Biochemist: The target is bacterial 2-C-methyl-D-erythritol 2,4-cyclodiphosphate synthase.

Its sequence is: MFDTIGQIEGNIGFGYDIHQLVPTRKLIIGGVEIDYHLGALAHSDGDVLIHALIDAILTGIGSLDIGSHFPDTDKKYAGIDSTILLSEVMTICNDKGYKINNVSITVILEEPKLQDYIPVMKVKLANLLKIKTSDIGIAAKTNEKLGLVGNSKAIIAFVAVSLNKTTD

The starting minibinder is: SEREREYQRIKMELANAIEDMDGERIMRIMEENKDNEDLLSIFKEIEDAADHDSPQFKLFDSLRRRFLAQ

Co-folded model of the target and the binder:
Amino acid sequence: MFDTIGQIEGNIGFGYDIHQLVPTRKLIIGGVEIDYHLGALAHSDGDVLIHALIDAILTGIGSLDIGSHFPDTDKKYAGIDSTILLSEVMTICNDKGYKINNVSITVILEEPKLQDYIPVMKVKLANLLKIKTSDIGIAAKTNEKLGLVGNSKAIIAFVAVSLNKTTD
Amino acid sequence: SEREREYQRIKMELANAIEDMDGERIMRIMEENKDNEDLLSIFKEIEDAADHDSPQFKLFDSLRRRFLAQ
Repeated sequence: MFDTIGQIEGNIGFGYDIHQLVPTRKLIIGGVEIDYHLGALAHSDGDVLIHALIDAILTGIGSLDIGSHFPDTDKKYAGIDSTILLSEVMTICNDKGYKINNVSITVILEEPKLQDYIPVMKVKLANLLKIKTSDIGIAAKTNEKLGLVGNSKAIIAFVAVSLNKTTD
Repeated sequence: SEREREYQRIKMELANAIEDMDGERIMRIMEENKDNEDLLSIFKEIEDAADHDSPQFKLFDSLRRRFLAQ
């Protein structure tokens, strides 16, 4: 039997998101509450990782972006847990005949250190995406004290996904 | 809620101990939380997400089986 090792046979999606950090909000990243005195200002729960992941998936399957699927003007989404949005996106992804292969994530914030949260983020994301923790990479970086992120005014996430069309 | 925070705490502690391959800490976390009604659900969530061929999962699985047998 022969396979196509070494060829890209699917779609690549890329997502980006940024949120302001404010004292009145909880910090939720990758579906996990982070112990910190600042959190993301957003219509939803402000999960910058999941929002960037949603955009990566939606663009990877040639769909509209997160704002088109989940408008800020719709009260239904006010304060919503972003993992619920991701679950809806996974339904759209699967209905179009795609599945996730692997995910590469970079989160940029000055504080707090995310190292101890990364394994549990991977567990949660793997179950939501129907993949394994070994298929998910999460890097946390500072912005070297530069700019809005470097002054703890914002948090950024970048996400790349690879997807394949299922043959079912 | 306090139940959801406790669930996340236990899951985070287990996930970190498993990643570190720290068998003594894995057993301690399981024993300290043996009366928590969500512990089996946490085990299942970790198992469903894991690469079952990984040394991390194999260590966890062997210790979980020992823990559940007592």

Structural biologist: All structures and binding outcomes here are computed predictions, not measurements.

Biochemist: The first variant changes the binder by M to I at position 12, E to D at position 24 and Q to G at position 56. How does it fare?

Structural biologist: It is a better predicted binder and becomes the reference, the design that subsequent replacements build on and are compared with. In helix 1, I12 rests against the target's Y117 and V120, as M12 did. A stiffer, branched side chain may suit that hydrophobic patch. Positions 24 and 56, in helices 2 and 4, make no lasting target contact before or after, but any of the three changes could contribute.

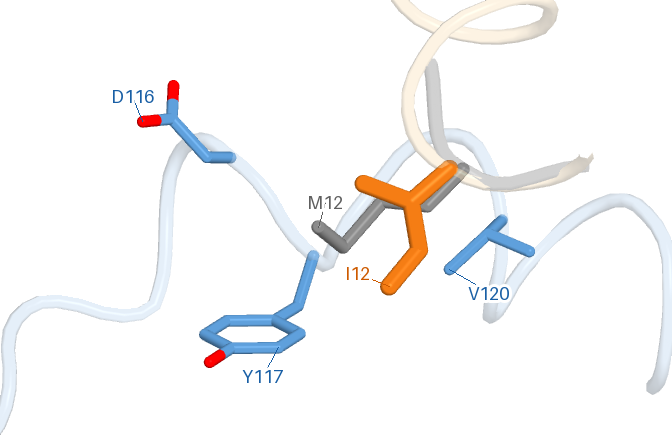
M to I at position 12 beside target D116, Y117 and V120, with the old side chain gray, the new one orange and target residues blue. Only one of the repeated predictions is pictured each time, with dashes for its possible hydrogen bonds; the text follows the consensus of the predictions, so the two can differ.

Biochemist: What about Q to D at position 8, I to R at position 12 and D to N at position 48?

Structural biologist: The calculation strongly disfavors them. In the reference, Q8 lies against target V32 and E33 and hydrogen-bonds to the E33 backbone, while D48 has a backbone hydrogen bond to target K132. The variant cannot be placed reliably, so I can only infer that an acid near E33, or a charge on the hydrophobic patch, is unwelcome.

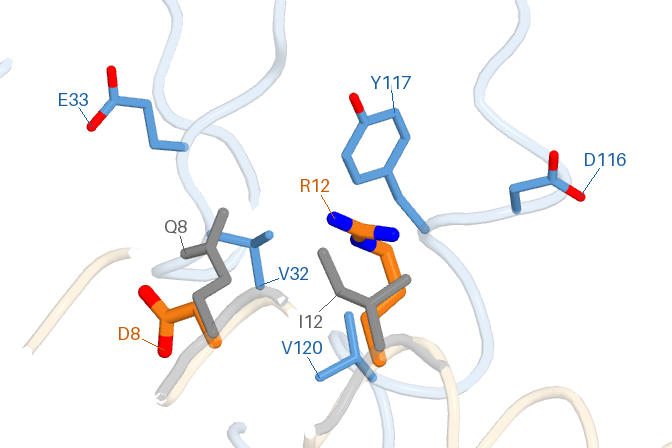
I to R at position 12 and Q to D at position 8, overlaid on the reference pose near target V32, E33, Y117 and V120.

Biochemist: And I to L at position 12, A to F at position 49 and A to I at position 50?

Structural biologist: That is a much poorer predicted binder, with no dependable binding position. A49, in helix 3, sits against target V123, and its backbone hydrogen-bonds to target N127 and T133. Such a close approach may leave no room for a ring. The changes at I12 and at A50, a loop residue grazing target K132 and T133, could also matter.

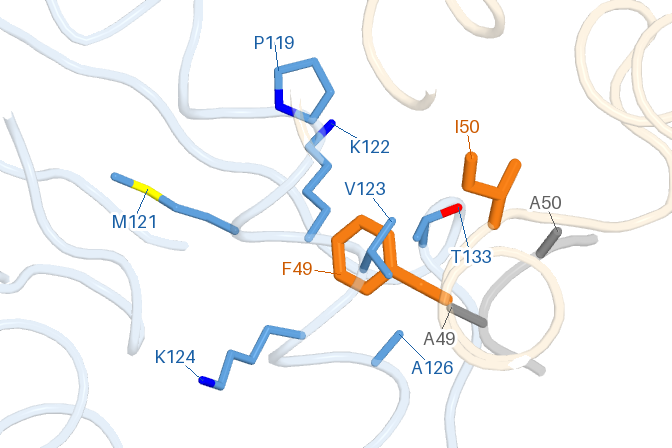
A to F at position 49 and A to I at position 50, overlaid on the reference pose near target V123, A126 and T133.

Biochemist: How about K to R at position 11, A to G at position 15 and D to S at position 48?

Structural biologist: They are expected to hurt greatly. In helix 1, K11 touches target V120, and A15 nestles against target P119 and V120. Glycine removes that methyl group and tends to loosen helices, which makes it a suspect. With three changes and an uncertain complex, though, the cause stays open.

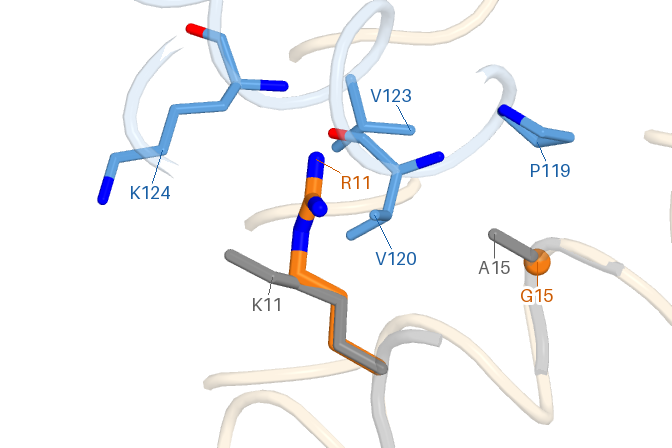
K to R at position 11 and A to G at position 15, overlaid on the reference pose near target P119, V120, V123 and K124.

Biochemist: What does Q to R at position 8 do alone?

Structural biologist: It is predicted to be very damaging, and no convincing bound arrangement emerges. Glutamine's neutral amide reaches the backbone of target E33 while the side chain lies along V32. Arginine might seem a natural partner for E33, but it probably cannot reproduce that fit.

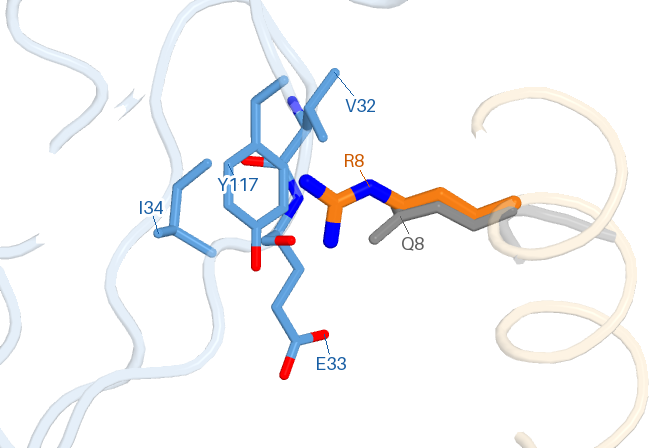
Q to R at position 8, overlaid on the reference pose near target V32, E33, I34 and Y117.

Biochemist: And I to W at position 46?

Structural biologist: This is heavily disfavored by the calculation. I46, in helix 3, only brushes target V123, yet with tryptophan the binder's placement becomes unreliable. The large ring may crowd the interface or disturb the binder's own helices.

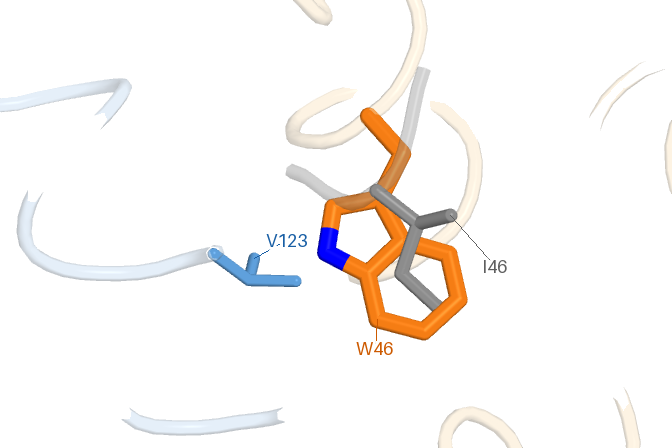
I to W at position 46, overlaid on the reference pose near target V123.

Biochemist: What comes of I to L at position 12, E to D at position 45 and I to A at position 46?

Structural biologist: A far poorer predicted binder, whose contacts cannot be trusted. In the reference, E45 in helix 3 leans on target V123 and makes a backbone hydrogen bond to target N127. Shortening both E45 and I46 could weaken support around V123, while leucine changes the shape facing target Y117 and V120. These effects cannot be separated.

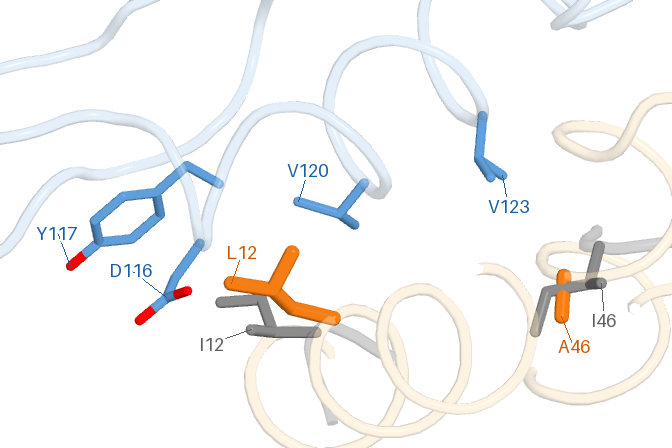
I to L at position 12 and I to A at position 46, overlaid on the reference pose near target Y117, V120 and V123.

Biochemist: What about I to V at position 29?

Structural biologist: It is favored by the calculation, and V29 joins the reference. Neither residue at this helix 2 position keeps in contact with the target, so the contacts do not explain the gain.

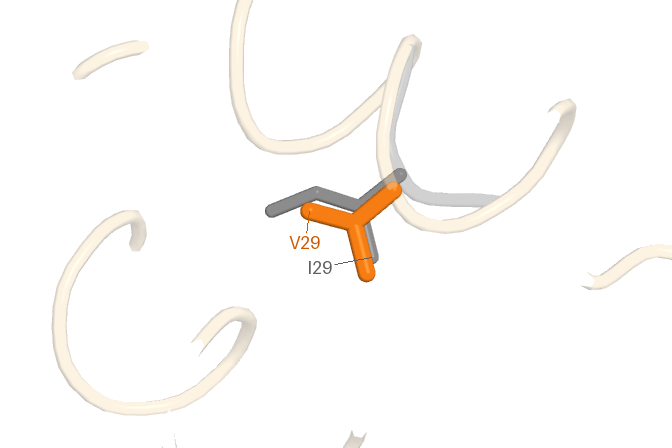
I to V at position 29, with no target residue near enough to draw.

Biochemist: How do R to Q at position 5, K to R at position 11 and A to F at position 50 fare?

Structural biologist: Together they are predicted to be highly damaging, leaving the binding mode unresolved. R5, in helix 1, is near the like charge of target K26 but also forms a salt bridge with target E33. Glutamine would give up the attraction along with the repulsion. Arginine beside target V120, or a ring in the loop, may also be costly.

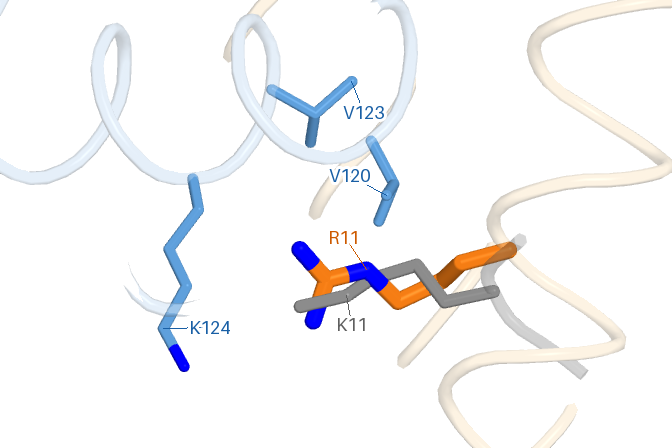
K to R at position 11, with target V120, V123 and K124.

Biochemist: And E to L at position 19?

Structural biologist: That is expected to hurt badly. E19, in helix 1, rests on target P119, and the leucine variant finds no well-defined position. Leucine looks reasonable beside proline, so this contact alone does not explain the loss. Perhaps the site needs a charged or water-compatible tip.

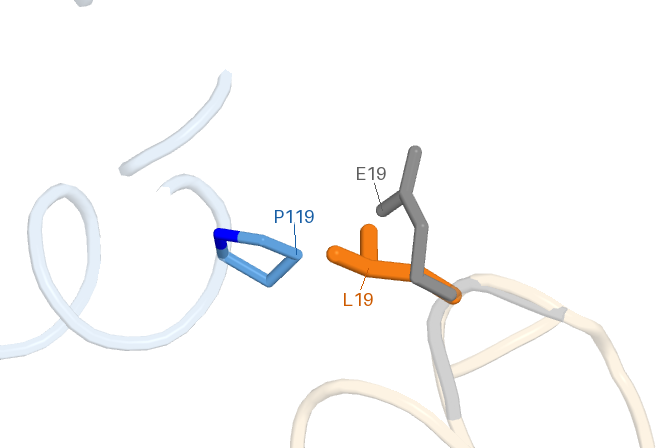
E to L at position 19, overlaid on the reference pose near target P119.

Biochemist: What does Q to R at position 8 do now that the reference carries V29?

Structural biologist: It is again a much poorer predicted binder, without a credible placement. Q8 has the same contacts with target V32 and E33 in this reference, which supports the idea that its particular fit matters.

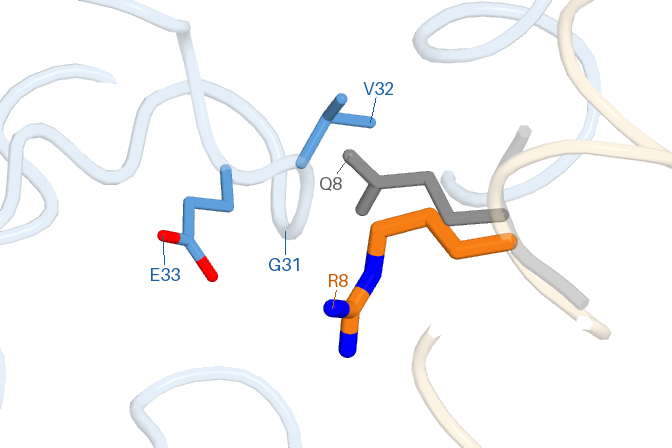
Q to R at position 8, with target G31, V32 and E33.

Biochemist: How about D to F at position 51?

Structural biologist: The calculation disfavors it sharply and yields no trustworthy complex. D51 is a loop residue that only skims target K132 and S134, which explains little. Aspartate may support the loop's shape or complement the nearby lysine in ways phenylalanine cannot.

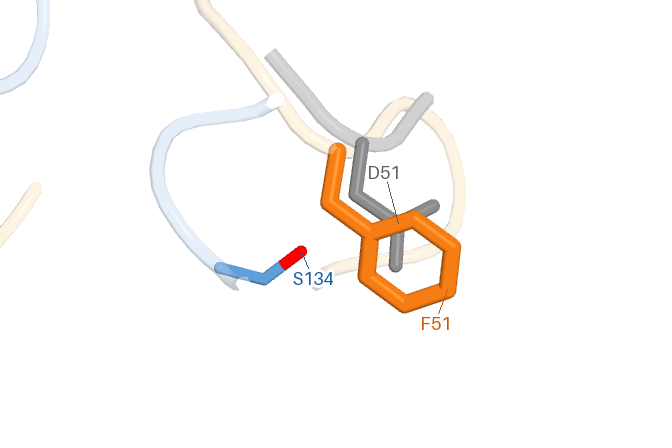
D to F at position 51, overlaid on the reference pose near target S134.

Biochemist: And K to L at position 11?

Structural biologist: It is predicted to be highly advantageous, and L11 is carried into the reference. Leucine lies against target V120, just as lysine did. The likely gain is a better chemical match, since leucine covers the valine with a compact nonpolar surface and brings no charge.

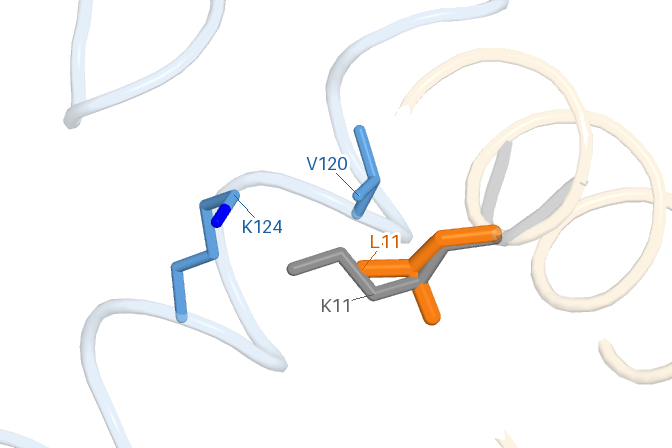
K to L at position 11, with target V120 and K124.

Biochemist: What about I to Q at position 46?

Structural biologist: It is a poorer predicted binder, though the loss is smaller than with tryptophan. Glutamine grazes target V123 as isoleucine did, so the contacts reveal no cause. The variants here together suggest that a medium-sized hydrophobic residue suits the position, perhaps by supporting the binder's fold.

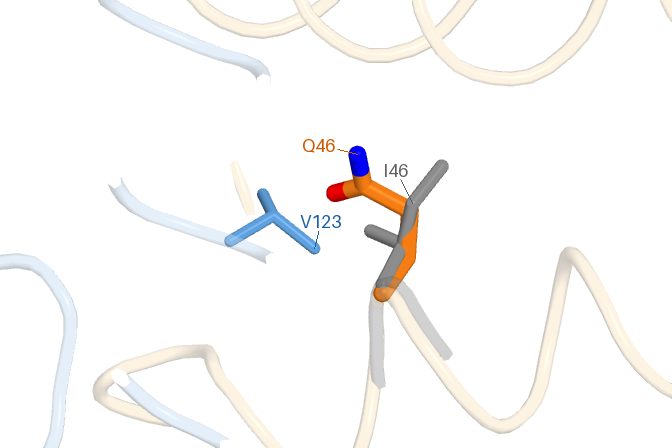
I to Q at position 46, with target V123.

Biochemist: What happens with Q to R at position 8, E to F at position 19 and A to L at position 49?

Structural biologist: They are strongly disfavored by the calculation, and where the binder sits becomes unclear. Arginine at position 8 was very damaging alone in earlier predictions and may suffice. A ring beside target P119 and extra bulk where A49 meets target V123 could add to the loss.

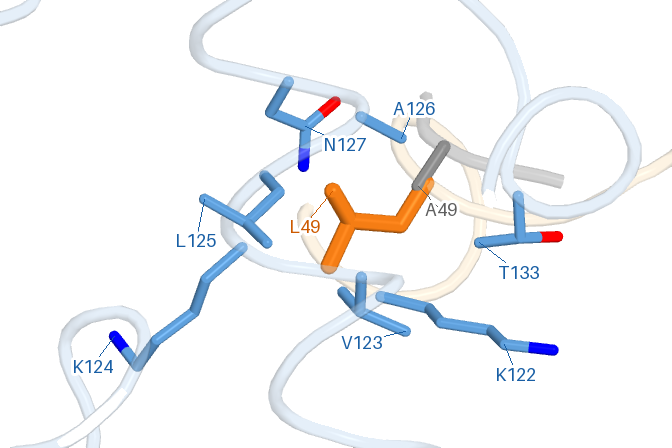
A to L at position 49, overlaid on the reference pose near target V123, A126, N127 and T133.

Biochemist: And L to Y at position 11, E to Q at position 45 and D to L at position 48?

Structural biologist: This combination is expected to hurt severely, and its new contacts are uncertain. Tyrosine may be too large or polar to replace leucine on target V120. E45 and D48 hydrogen-bond through their backbones, which the replacements could in principle preserve, but losing their negative charges might matter, particularly near target K132.

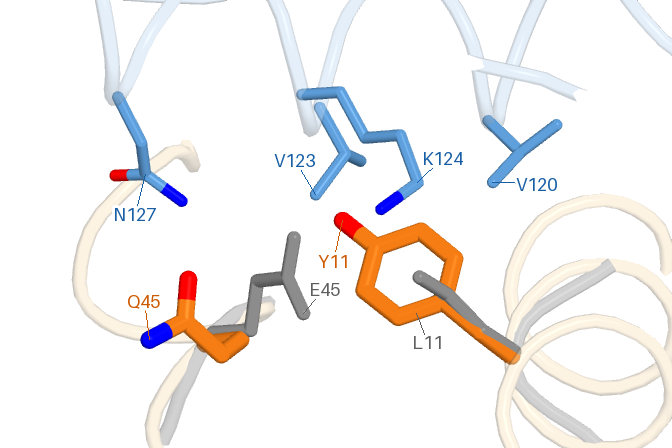
L to Y at position 11 and E to Q at position 45, overlaid on the reference pose near target V120, V123, K124 and N127.

Biochemist: How about Q to K at position 8, N to H at position 16 and E to F at position 45?

Structural biologist: That is a far poorer predicted binder, with no settled placement, so the reference stands. N16, in helix 1, touches target D116 and hydrogen-bonds to its backbone, much as Q8 does with target E33. Replacing both amides may break those bonds, and phenylalanine may crowd target V123, but no single change can be blamed.

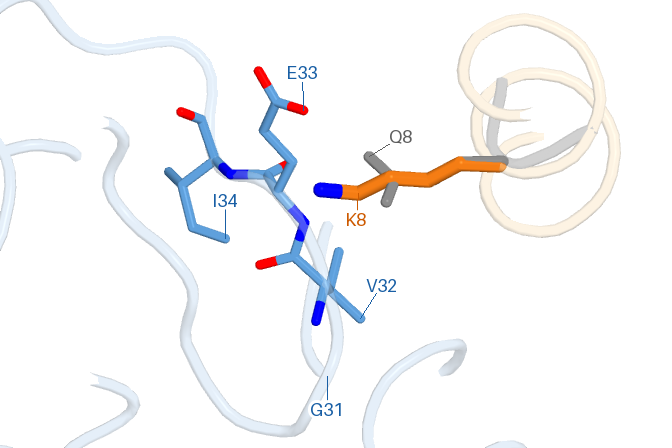
Q to K at position 8, overlaid on the reference pose near target G31, V32, E33 and I34.

Biochemist: Which design is best overall?

Structural biologist: The current reference, a far better predicted binder than the start. It carries K to L at position 11, M to I at position 12, E to D at position 24, I to V at position 29 and Q to G at position 56.

Its sequence is: SEREREYQRILIELANAIEDMDGDRIMRVMEENKDNEDLLSIFKEIEDAADHDSPGFKLFDSLRRRFLAQ

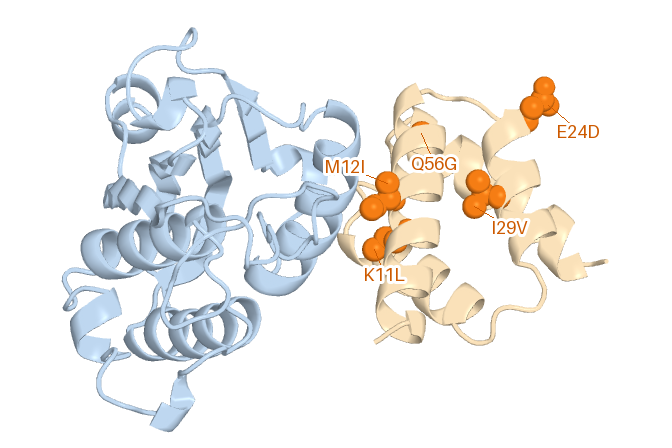
The whole final complex, with the target pale blue, the binder pale orange and side chains that differ from the start as orange spheres.

Biochemist: So what does this target want from a binder?

Structural biologist: The predictions favor compact nonpolar side chains on helix 1, with L11, I12 and A15 covering the target's Y117, P119 and V120. Leucine at position 11 has the clearest support. Around them sit polar residues: Q8 and N16 offer amides to the target backbone at E33 and D116, R5 pairs with target E33, and E19 meets target P119. On helix 3, E45 and the small A49 lie against target V123, and together with D48 they make backbone hydrogen bonds to target N127, K132 and T133.

The predictions argue most directly against arginine at position 8, leucine at 19, tryptophan or glutamine at 46, and phenylalanine at 51. Glycine at 15 and bulk at 49 or 50 look risky too, though only from combined replacements. They favor a more hydrophobic partner for target V120, with the polar rim and the close-fitting helix 3 left intact.